Researcher: The target is a histidine kinase from Actinomycetes, or perhaps one domain of it, and the binder is an antibody Fv. Here are the sequences, numbered sequentially along each chain.
Target: MAAALSALIADSPVPVDLRVPDDTSVPAAVEAAAYFVVSEALTNAAKHAGAQRCEVTLAGTADGGLTVRVRDDGRGGADPDGAGLDGLRRRVEALDGILSVQSPAGGPTVLSAEFPCAS
Starting heavy and light chains: VH: EVQLVESGGGLVQPGGSLRLSCAASGFSLSNYAIHWVRQAPGKGLEWVAATDKSGSSKTYADSVKGRFTISADTSKNTAYLQMNSLRAEDTAVYYCARSTEEEFWVFDYWGQGTLVTVSS VL: DIQMTQSPSSLSASVGDRVTITCRASQSIILNLAWYQQKPGKAPKLLIYSVDDLDSGVPSRFSGSRSGTDFTLTISSLQPEDFATYYCQQYKKGSTFGQGTKVEIK

The predicted pose of the binder on its target:
Amino acid sequence: MAAALSALIADSPVPVDLRVPDDTSVPAAVEAAAYFVVSEALTNAAKHAGAQRCEVTLAGTADGGLTVRVRDDGRGGADPDGAGLDGLRRRVEALDGILSVQSPAGGPTVLSAEFPCAS
Amino acid sequence: EVQLVESGGGLVQPGGSLRLSCAASGFSLSNYAIHWVRQAPGKGLEWVAATDKSGSSKTYADSVKGRFTISADTSKNTAYLQMNSLRAEDTAVYYCARSTEEEFWVFDYWGQGTLVTVSS
Amino acid sequence: DIQMTQSPSSLSASVGDRVTITCRASQSIILNLAWYQQKPGKAPKLLIYSVDDLDSGVPSRFSGSRSGTDFTLTISSLQPEDFATYYCQQYKKGSTFGQGTKVEIK
Repeated sequence: MAAALSALIADSPVPVDLRVPDDTSVPAAVEAAAYFVVSEALTNAAKHAGAQRCEVTLAGTADGGLTVRVRDDGRGGADPDGAGLDGLRRRVEALDGILSVQSPAGGPTVLSAEFPCAS
Repeated sequence: EVQLVESGGGLVQPGGSLRLSCAASGFSLSNYAIHWVRQAPGKGLEWVAATDKSGSSKTYADSVKGRFTISADTSKNTAYLQMNSLRAEDTAVYYCARSTEEEFWVFDYWGQGTLVTVSS
Repeated sequence: DIQMTQSPSSLSASVGDRVTITCRASQSIILNLAWYQQKPGKAPKLLIYSVDDLDSGVPSRFSGSRSGTDFTLTISSLQPEDFATYYCQQYKKGSTFGQGTKVEIK
């Protein structure tokens, strides 16, 4: 997971500060969803928000789940219920995850997802 | 030096109105969201209202919707809270607070507050 | 609506004690939690945001942690200036504060 995310952020058009835990073990489906969340959030930051920097943080939860957070310094104003986030929300919710998006006009945009431990 | 100074509090009868002011210095209101947070005497904190830094979106707690209006005048670097149809439960110290650059809902600078008392 | 329940409502402690304050969210808030300190007659002061990120100038004896929907503020060695009321704040959906925890000198 860390190597794939490092490759993803190396191709990002904006600088990305990445924090990834060393020894978090999560199911492959959760890893793929986390990668998708980060990829979509970085694309949105670069393409739609005009962001100049992003921060990406992954953290394991105490129960074996995973938290993903992406902050960009762009212009904000994304609609949390808008069609542009529907695919992301559905992907997160398919794994019993929760998506939170805060994007006030003028920014910043903070996108967070949390995936529970697989049962 | 970042400062927020509230004014306009006082004693008002139920059903009355007051306008609170929040004068900002050391930063421009056009670059930061402003929130109002109140605290009834001896009680905890309650978020009241916010305007984003663009001024295009305003949000309110359910307890004040339709009665309170937040606004800002960037030329005076001042935010306002117009409070109408005041009730006894609106009695509180009212703080204005500035969001951080990173988090709209996290408040790194607060004014010292202005007391509003709604009593017969 | 998301409710935040703090415990205890108050506690007495001595200088040098380890103090913990717990805040429970009524539903998942992910990492959208902050802690504020308020001294009598003063405005609240930000201590911690995003569960465990210390605001600039906050002493390292303050720390935050999370277990599910339970969040903890820890003061590792209580100092005289730490006697205050502490509030948690969720900000996943709007903003809701806990009812506060008063830390008093024993």
How does the starting design sit?

Modeller: Both chains reach the target. In the heavy chain, CDR-H2 lies against a target loop: Asp52 and Ser54 pack on Ala105, while the Lys53 side chain packs on Gly106 and hydrogen-bonds to its backbone. In CDR-H3, Glu102 packs on the target's Arg71, Glu103 forms a salt bridge with Arg69, and Phe104 packs on Pro104. The light chain lies along neighboring strands. Its Ile30 packs on the target's Ile98, Ser112, Ala113 and Glu114, and Leu31 on Thr67. Ser50 hydrogen-bonds to Arg69, Arg66 pairs with Glu114, the Tyr91 backbone hydrogen-bonds to Gln102, and Lys92 packs on Ser100. All of this comes from modeled structures, and every effect on binding below is a computed estimate that no experiment has tested.

Researcher: Start in CDR-H2. What does heavy-chain Ser54 to Gly do?

Modeller: That mutation is computed to be unfavorable, so the starting design remains the best design so far. Ser54 packs on the target's Ala105. Glycine has no side chain to offer there, which may be the reason, but the model gives no reliable placement for it.

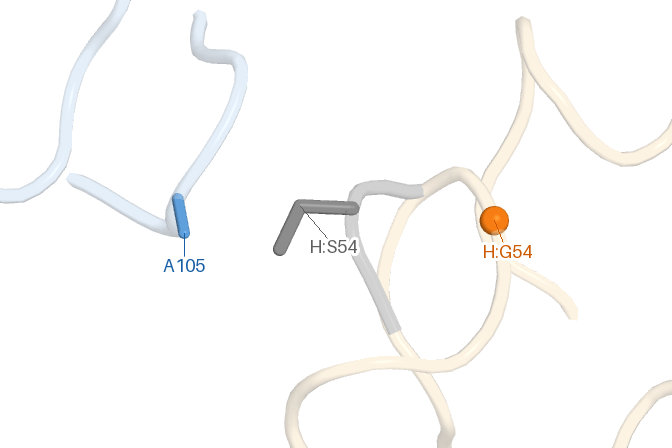
Heavy-chain Ser54 to Gly near target Ala105, with the old side chain in gray, the new residue in orange and the target in blue, laid onto the earlier design's pose. Each close-up shows one of several predicted models, with close polar atoms joined by dashes; a bond that most other predictions lack is treated as absent in the text.

Researcher: Next door, how does heavy-chain Asp52 to Lys fare?

Modeller: It is expected to hurt, and by a large margin; the mutation is dropped. Asp52 packs on the target's Ala105 in the starting design. Lysine is longer and reverses the charge, so it may not suit the same spot, though its own position is too uncertain to show what goes wrong.

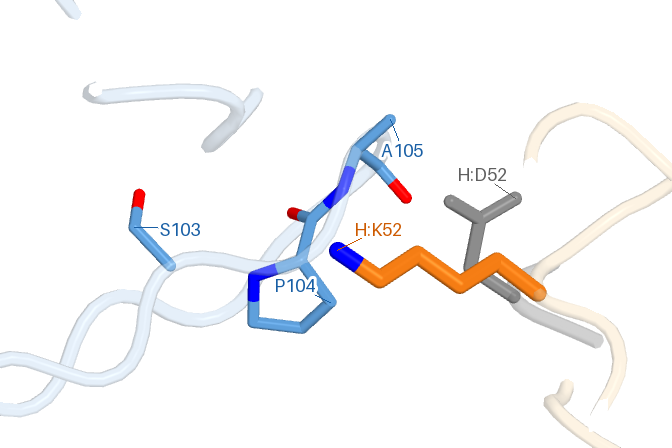
Heavy-chain Asp52 to Lys near target Ser103, Pro104 and Ala105, laid onto the earlier design's pose.

Researcher: And heavy-chain Ser56 to Lys, also in CDR-H2?

Modeller: This one is computed to be neutral, about level with the best design so far, and it is not carried forward. Ser56 makes only slight contact with the target's Ala105, and Lys56 finds no lasting partner. With so little contact either way, a small effect is unsurprising.

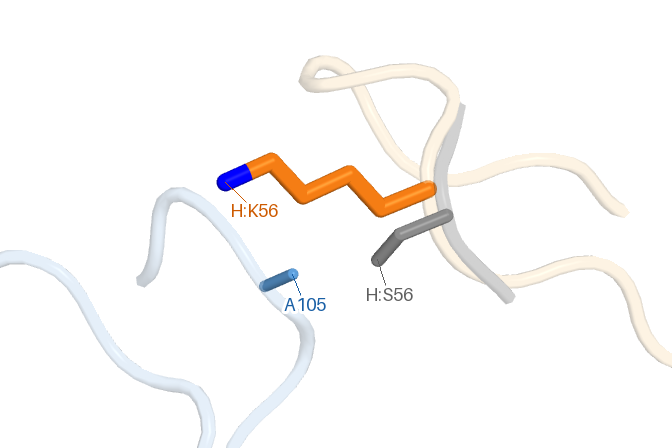
Heavy-chain Ser56 to Lys near target Ala105.

Researcher: Over to CDR-L1. What happens with light-chain Leu31 to Asp?

Modeller: The mutation is computed to be favorable, and this mutant becomes the best design so far. The contacts don't explain why. Leu31 packs on the target's Thr67; Asp31 gives that up and comes near Glu114, which carries the same negative charge. Arginines on the target might favor an acid in this region, but the model shows no salt bridge from Asp31 here.

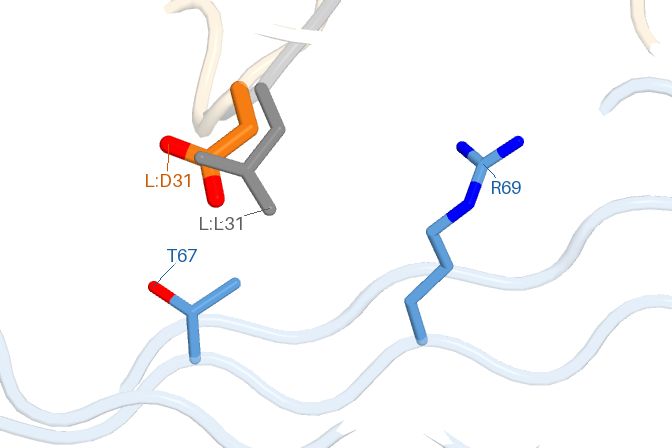
Light-chain Leu31 to Asp near target Thr67 and Arg69.

Researcher: With Asp31 in place, what about its neighbor, light-chain Asn32 to Phe?

Modeller: Phe32 is expected to help, so it joins Asp31 in the best design so far. Asn32 has only a light touch on the target's Ser100. Phe32 packs on Gln102, Val110 and Ser112, and this larger, greasier surface is the likely gain. There is a cost: light-chain Ile30 no longer packs on Ser112 or Ala113.

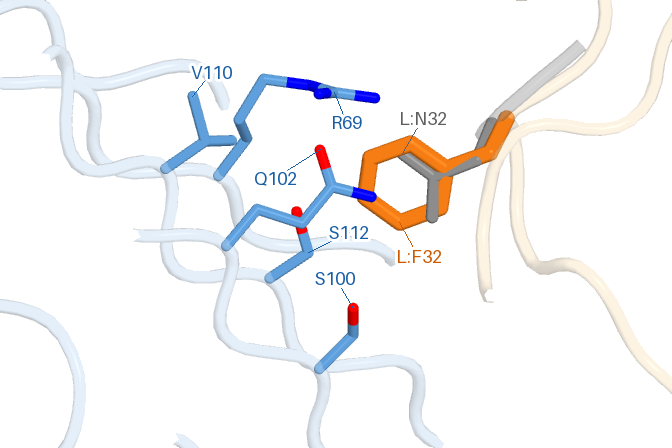
Light-chain Asn32 to Phe near target Arg69, Ser100, Gln102, Val110 and Ser112.

Researcher: Now two mutations together: heavy-chain Glu102 to Ile in CDR-H3 and light-chain Ile30 to Thr in CDR-L1?

Modeller: The pair is computed to be strongly unfavorable, and neither change is kept. Beforehand, heavy-chain Glu102 packs on the target's Arg71 and light-chain Ile30 on Glu114. Neither replacement has a dependable position in the model. Ile102 removes a charge beside an arginine and Thr30 trims a greasy side chain, but this mutant cannot say which matters more.

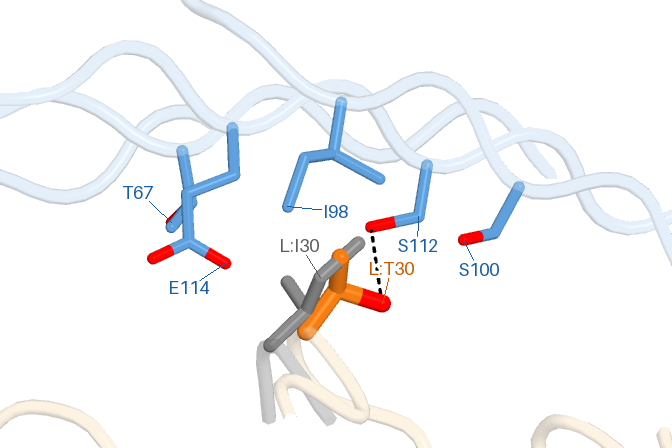
Light-chain Ile30 to Thr near target Thr67, Ile98, Ser100, Ser112 and Glu114.

Researcher: Back to CDR-H2, with heavy-chain Lys53 to Asn?

Modeller: Expected to hurt, so Lys53 stays. Its side chain hydrogen-bonds to the backbone of the target's Gly106 and packs on Gly106 and Gly107. Asn53 only grazes Ala105 and Gly106, probably because it is shorter. Elsewhere, heavy-chain Ser54 loses its packing on Ala105 and Glu103 its salt bridge with Arg69. Light-chain Asp31 picks up a salt bridge with Arg69, yet the overall prediction is still worse.

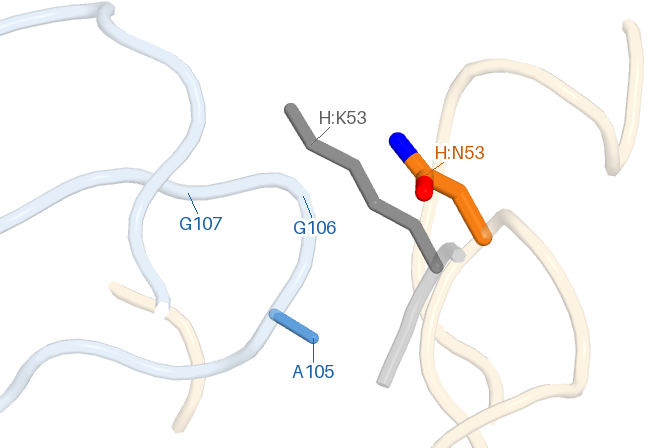
Heavy-chain Lys53 to Asn near target Ala105, Gly106 and Gly107.

Researcher: Does heavy-chain Asp52 to Tyr behave any differently from the lysine tried there?

Modeller: No, it is also computed to be strongly unfavorable, and Asp52 is retained. In the best design so far, the Asp52 side chain hydrogen-bonds to the backbone of the target's Ala105 as well as packing on it. Tyr52 has no trustworthy placement. Lysine and tyrosine are both bulkier than aspartate and lack its negative charge, so either size or charge could be the problem.

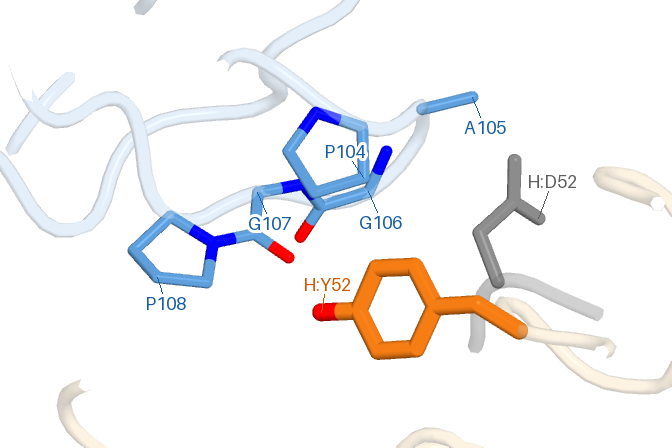
Heavy-chain Asp52 to Tyr near target Pro104, Ala105, Gly106, Gly107 and Pro108, laid onto the earlier design's pose.

Researcher: Heavy-chain Lys53 again, this time to His?

Modeller: His53 is computed to be unfavorable, and the best design so far is unchanged. It keeps the side-chain hydrogen bond to the backbone of the target's Gly106 and still packs on that residue, but it loses Gly107. Heavy-chain Ser54 also comes away from Ala105, while light-chain Ile30 regains Ser112. Histidine's shorter reach may contribute, as with asparagine; the hydrogen bond alone is evidently not enough to match lysine in the prediction.

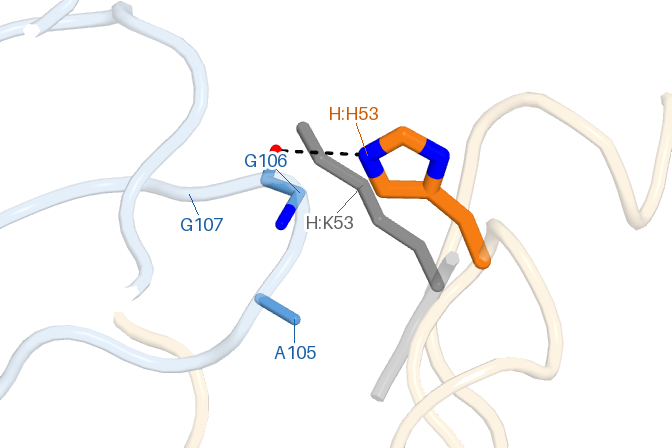
Heavy-chain Lys53 to His near target Ala105, Gly106 and Gly107.

Researcher: Light-chain Ile30 to Val is a small change on its own. What does it do?

Modeller: Small as it is, it is expected to hurt badly, and Ile30 stays. Ile30 packs on the target's Glu114, whereas Val30 cannot be placed with any confidence. Valine is just as greasy but slightly smaller, so the site may need isoleucine's full size. The contacts do not account for so large a drop.

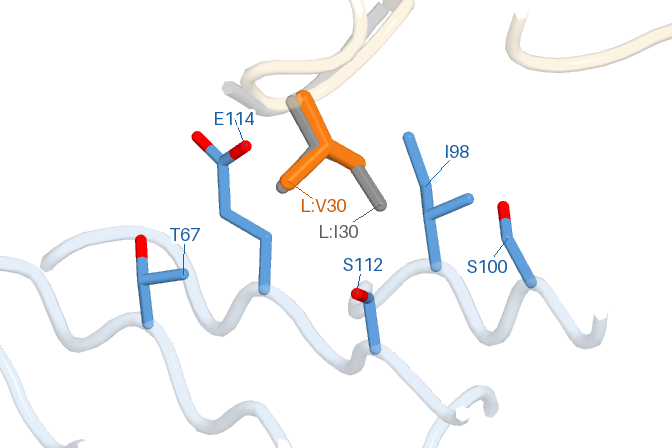
Light-chain Ile30 to Val near target Thr67, Ile98, Ser100, Ser112 and Glu114.

Researcher: Then a light-chain pair: Phe32 to Trp in CDR-L1 with Tyr91 to Trp in CDR-L3?

Modeller: Together they are computed to be strongly unfavorable, and both are set aside. Phe32 packs on the target's Gln102, Val110 and Ser112, and the Tyr91 backbone hydrogen-bonds to Gln102. Neither tryptophan settles into a reliable pose. Two bulkier rings may be too much for this area, but the blame can't be divided between them.

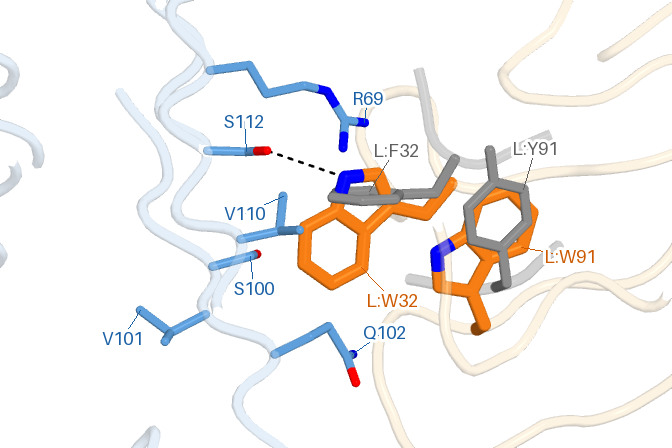
Light-chain Phe32 to Trp and Tyr91 to Trp near target Arg69, Ser100, Val101, Gln102, Val110 and Ser112.

Researcher: Another pair, one per chain: heavy-chain Glu102 to Arg in CDR-H3 and light-chain Asp53 to Glu in CDR-L2?

Modeller: This pair is expected to help, and both mutations enter the best design so far. Heavy-chain Glu102 packs on the target's Arg71. Arg102 still does, despite the like charges, and adds a salt bridge with Glu55. Light-chain Asp53 has no lasting contact, while Glu53 forms salt bridges with Arg69 and Arg71. Light-chain Asp31 now packs on Arg69 and pairs with it, and Ile30 packs on Ser112 again, though heavy-chain Glu103 loses its salt bridge with Arg69. The new opposite-charge pairs plausibly drive the gain, but the two mutations' shares are not separated.

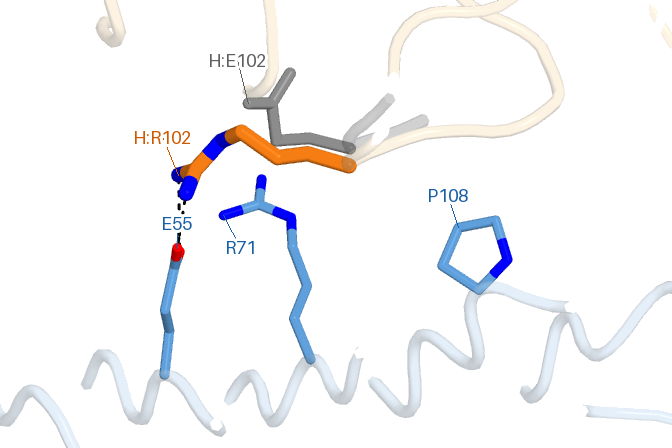
Heavy-chain Glu102 to Arg near target Glu55, Arg71 and Pro108.

Researcher: On that background, what do heavy-chain Ser54 to Val and Gly55 to Gln do together in CDR-H2?

Modeller: The double mutant is computed to be favorable and becomes the best design so far. Ser54 has only weak contact with the target's Ala105 at this stage, and Val54 packs on it. Residue 55 has no steady contact as either glycine or glutamine. Greasy valine against alanine is a sensible reason for the gain, though no mutant tests it without Gln55.

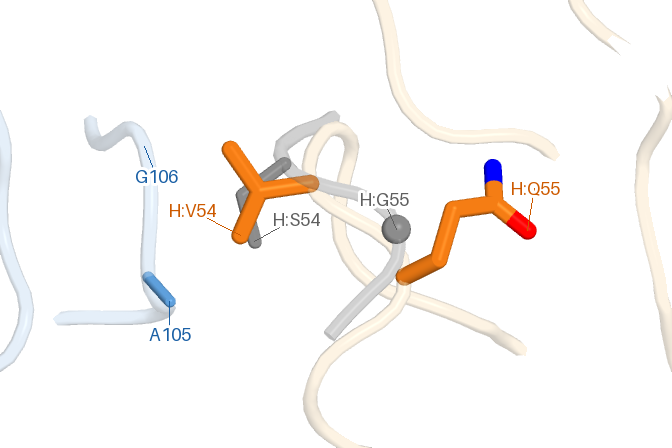
Heavy-chain Ser54 to Val and Gly55 to Gln near target Ala105 and Gly106.

Researcher: And light-chain Glu53 to Ser in CDR-L2?

Modeller: Ser53 is expected to hurt, so Glu53 remains. Glu53 forms salt bridges with the target's Arg69 and Arg71; uncharged Ser53 makes no steady contact. Light-chain Ser50 also loses a hydrogen bond to Arg71. Losing the negative charge beside two arginines is the likely reason.

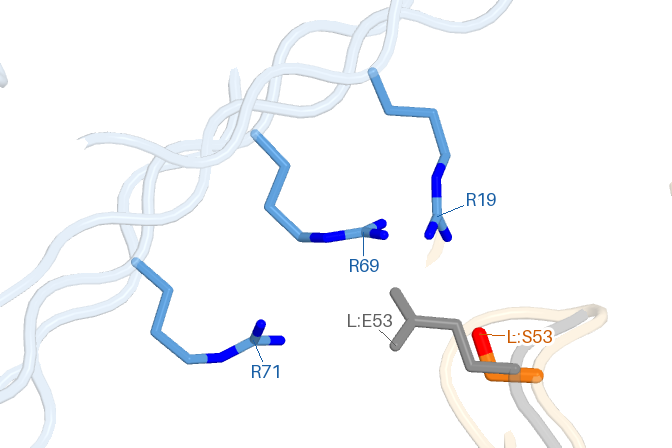
Light-chain Glu53 to Ser near target Arg19, Arg69 and Arg71.

Researcher: Which design ends up on top, and how does it sit?

Modeller: The mutant with heavy-chain Val54 and Gln55 finishes as the overall best. It also carries heavy-chain Arg102 and light-chain Asp31, Phe32 and Glu53, and is predicted to be far better than the start.
Final heavy and light chains: VH: EVQLVESGGGLVQPGGSLRLSCAASGFSLSNYAIHWVRQAPGKGLEWVAATDKVQSSKTYADSVKGRFTISADTSKNTAYLQMNSLRAEDTAVYYCARSTEREFWVFDYWGQGTLVTVSS VL: DIQMTQSPSSLSASVGDRVTITCRASQSIIDFLAWYQQKPGKAPKLLIYSVDELDSGVPSRFSGSRSGTDFTLTISSLQPEDFATYYCQQYKKGSTFGQGTKVEIK

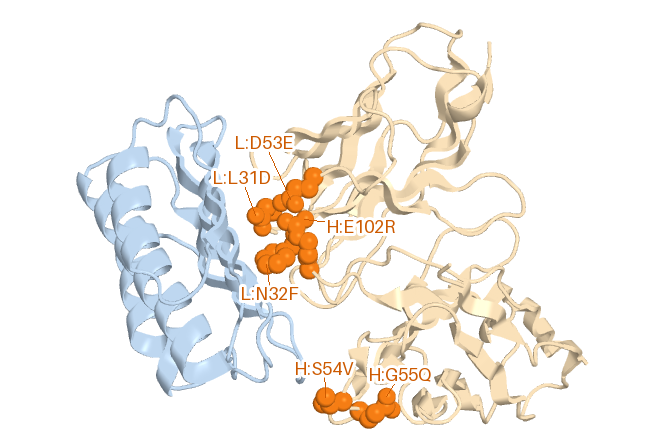
The whole final complex, with the target in pale blue, the binder in pale orange and the side chains that differ from the start as orange spheres.

Researcher: So what does this target want from a binder?

Modeller: The predictions favor matching three surfaces. Against the loop around the target's Ala105 and Gly106, keep heavy-chain Asp52, since both bulkier replacements are computed to be strongly unfavorable. Keep Lys53 too, because asparagine and histidine both fall short. At 54, a small greasy side chain such as valine looks better than none, although its gain came alongside Gln55. Position 56 seems to matter little, at least for lysine.

Around the target's Arg69 and Arg71, acids are favored. Light-chain Glu53 pairs with both arginines and is expected to beat serine, and Asp31 pairs with Arg69 in the final model. Heavy-chain Glu103 pairs with Arg71 there. Arg102 works beside these acids by reaching the target's Glu55, but its benefit was never separated from that of Glu53.

Along the strands, light-chain Ile30 and Phe32 supply the greasy contact. Avoid trimming Ile30: even valine is predicted to be costly. Phenylalanine is favored over asparagine at 32, and tryptophan there is risky, though it was tried only together with a change at Tyr91, whose backbone hydrogen-bonds to Gln102. Above all, avoid bulk at heavy-chain 52 and the loss of negative charge at light-chain 53.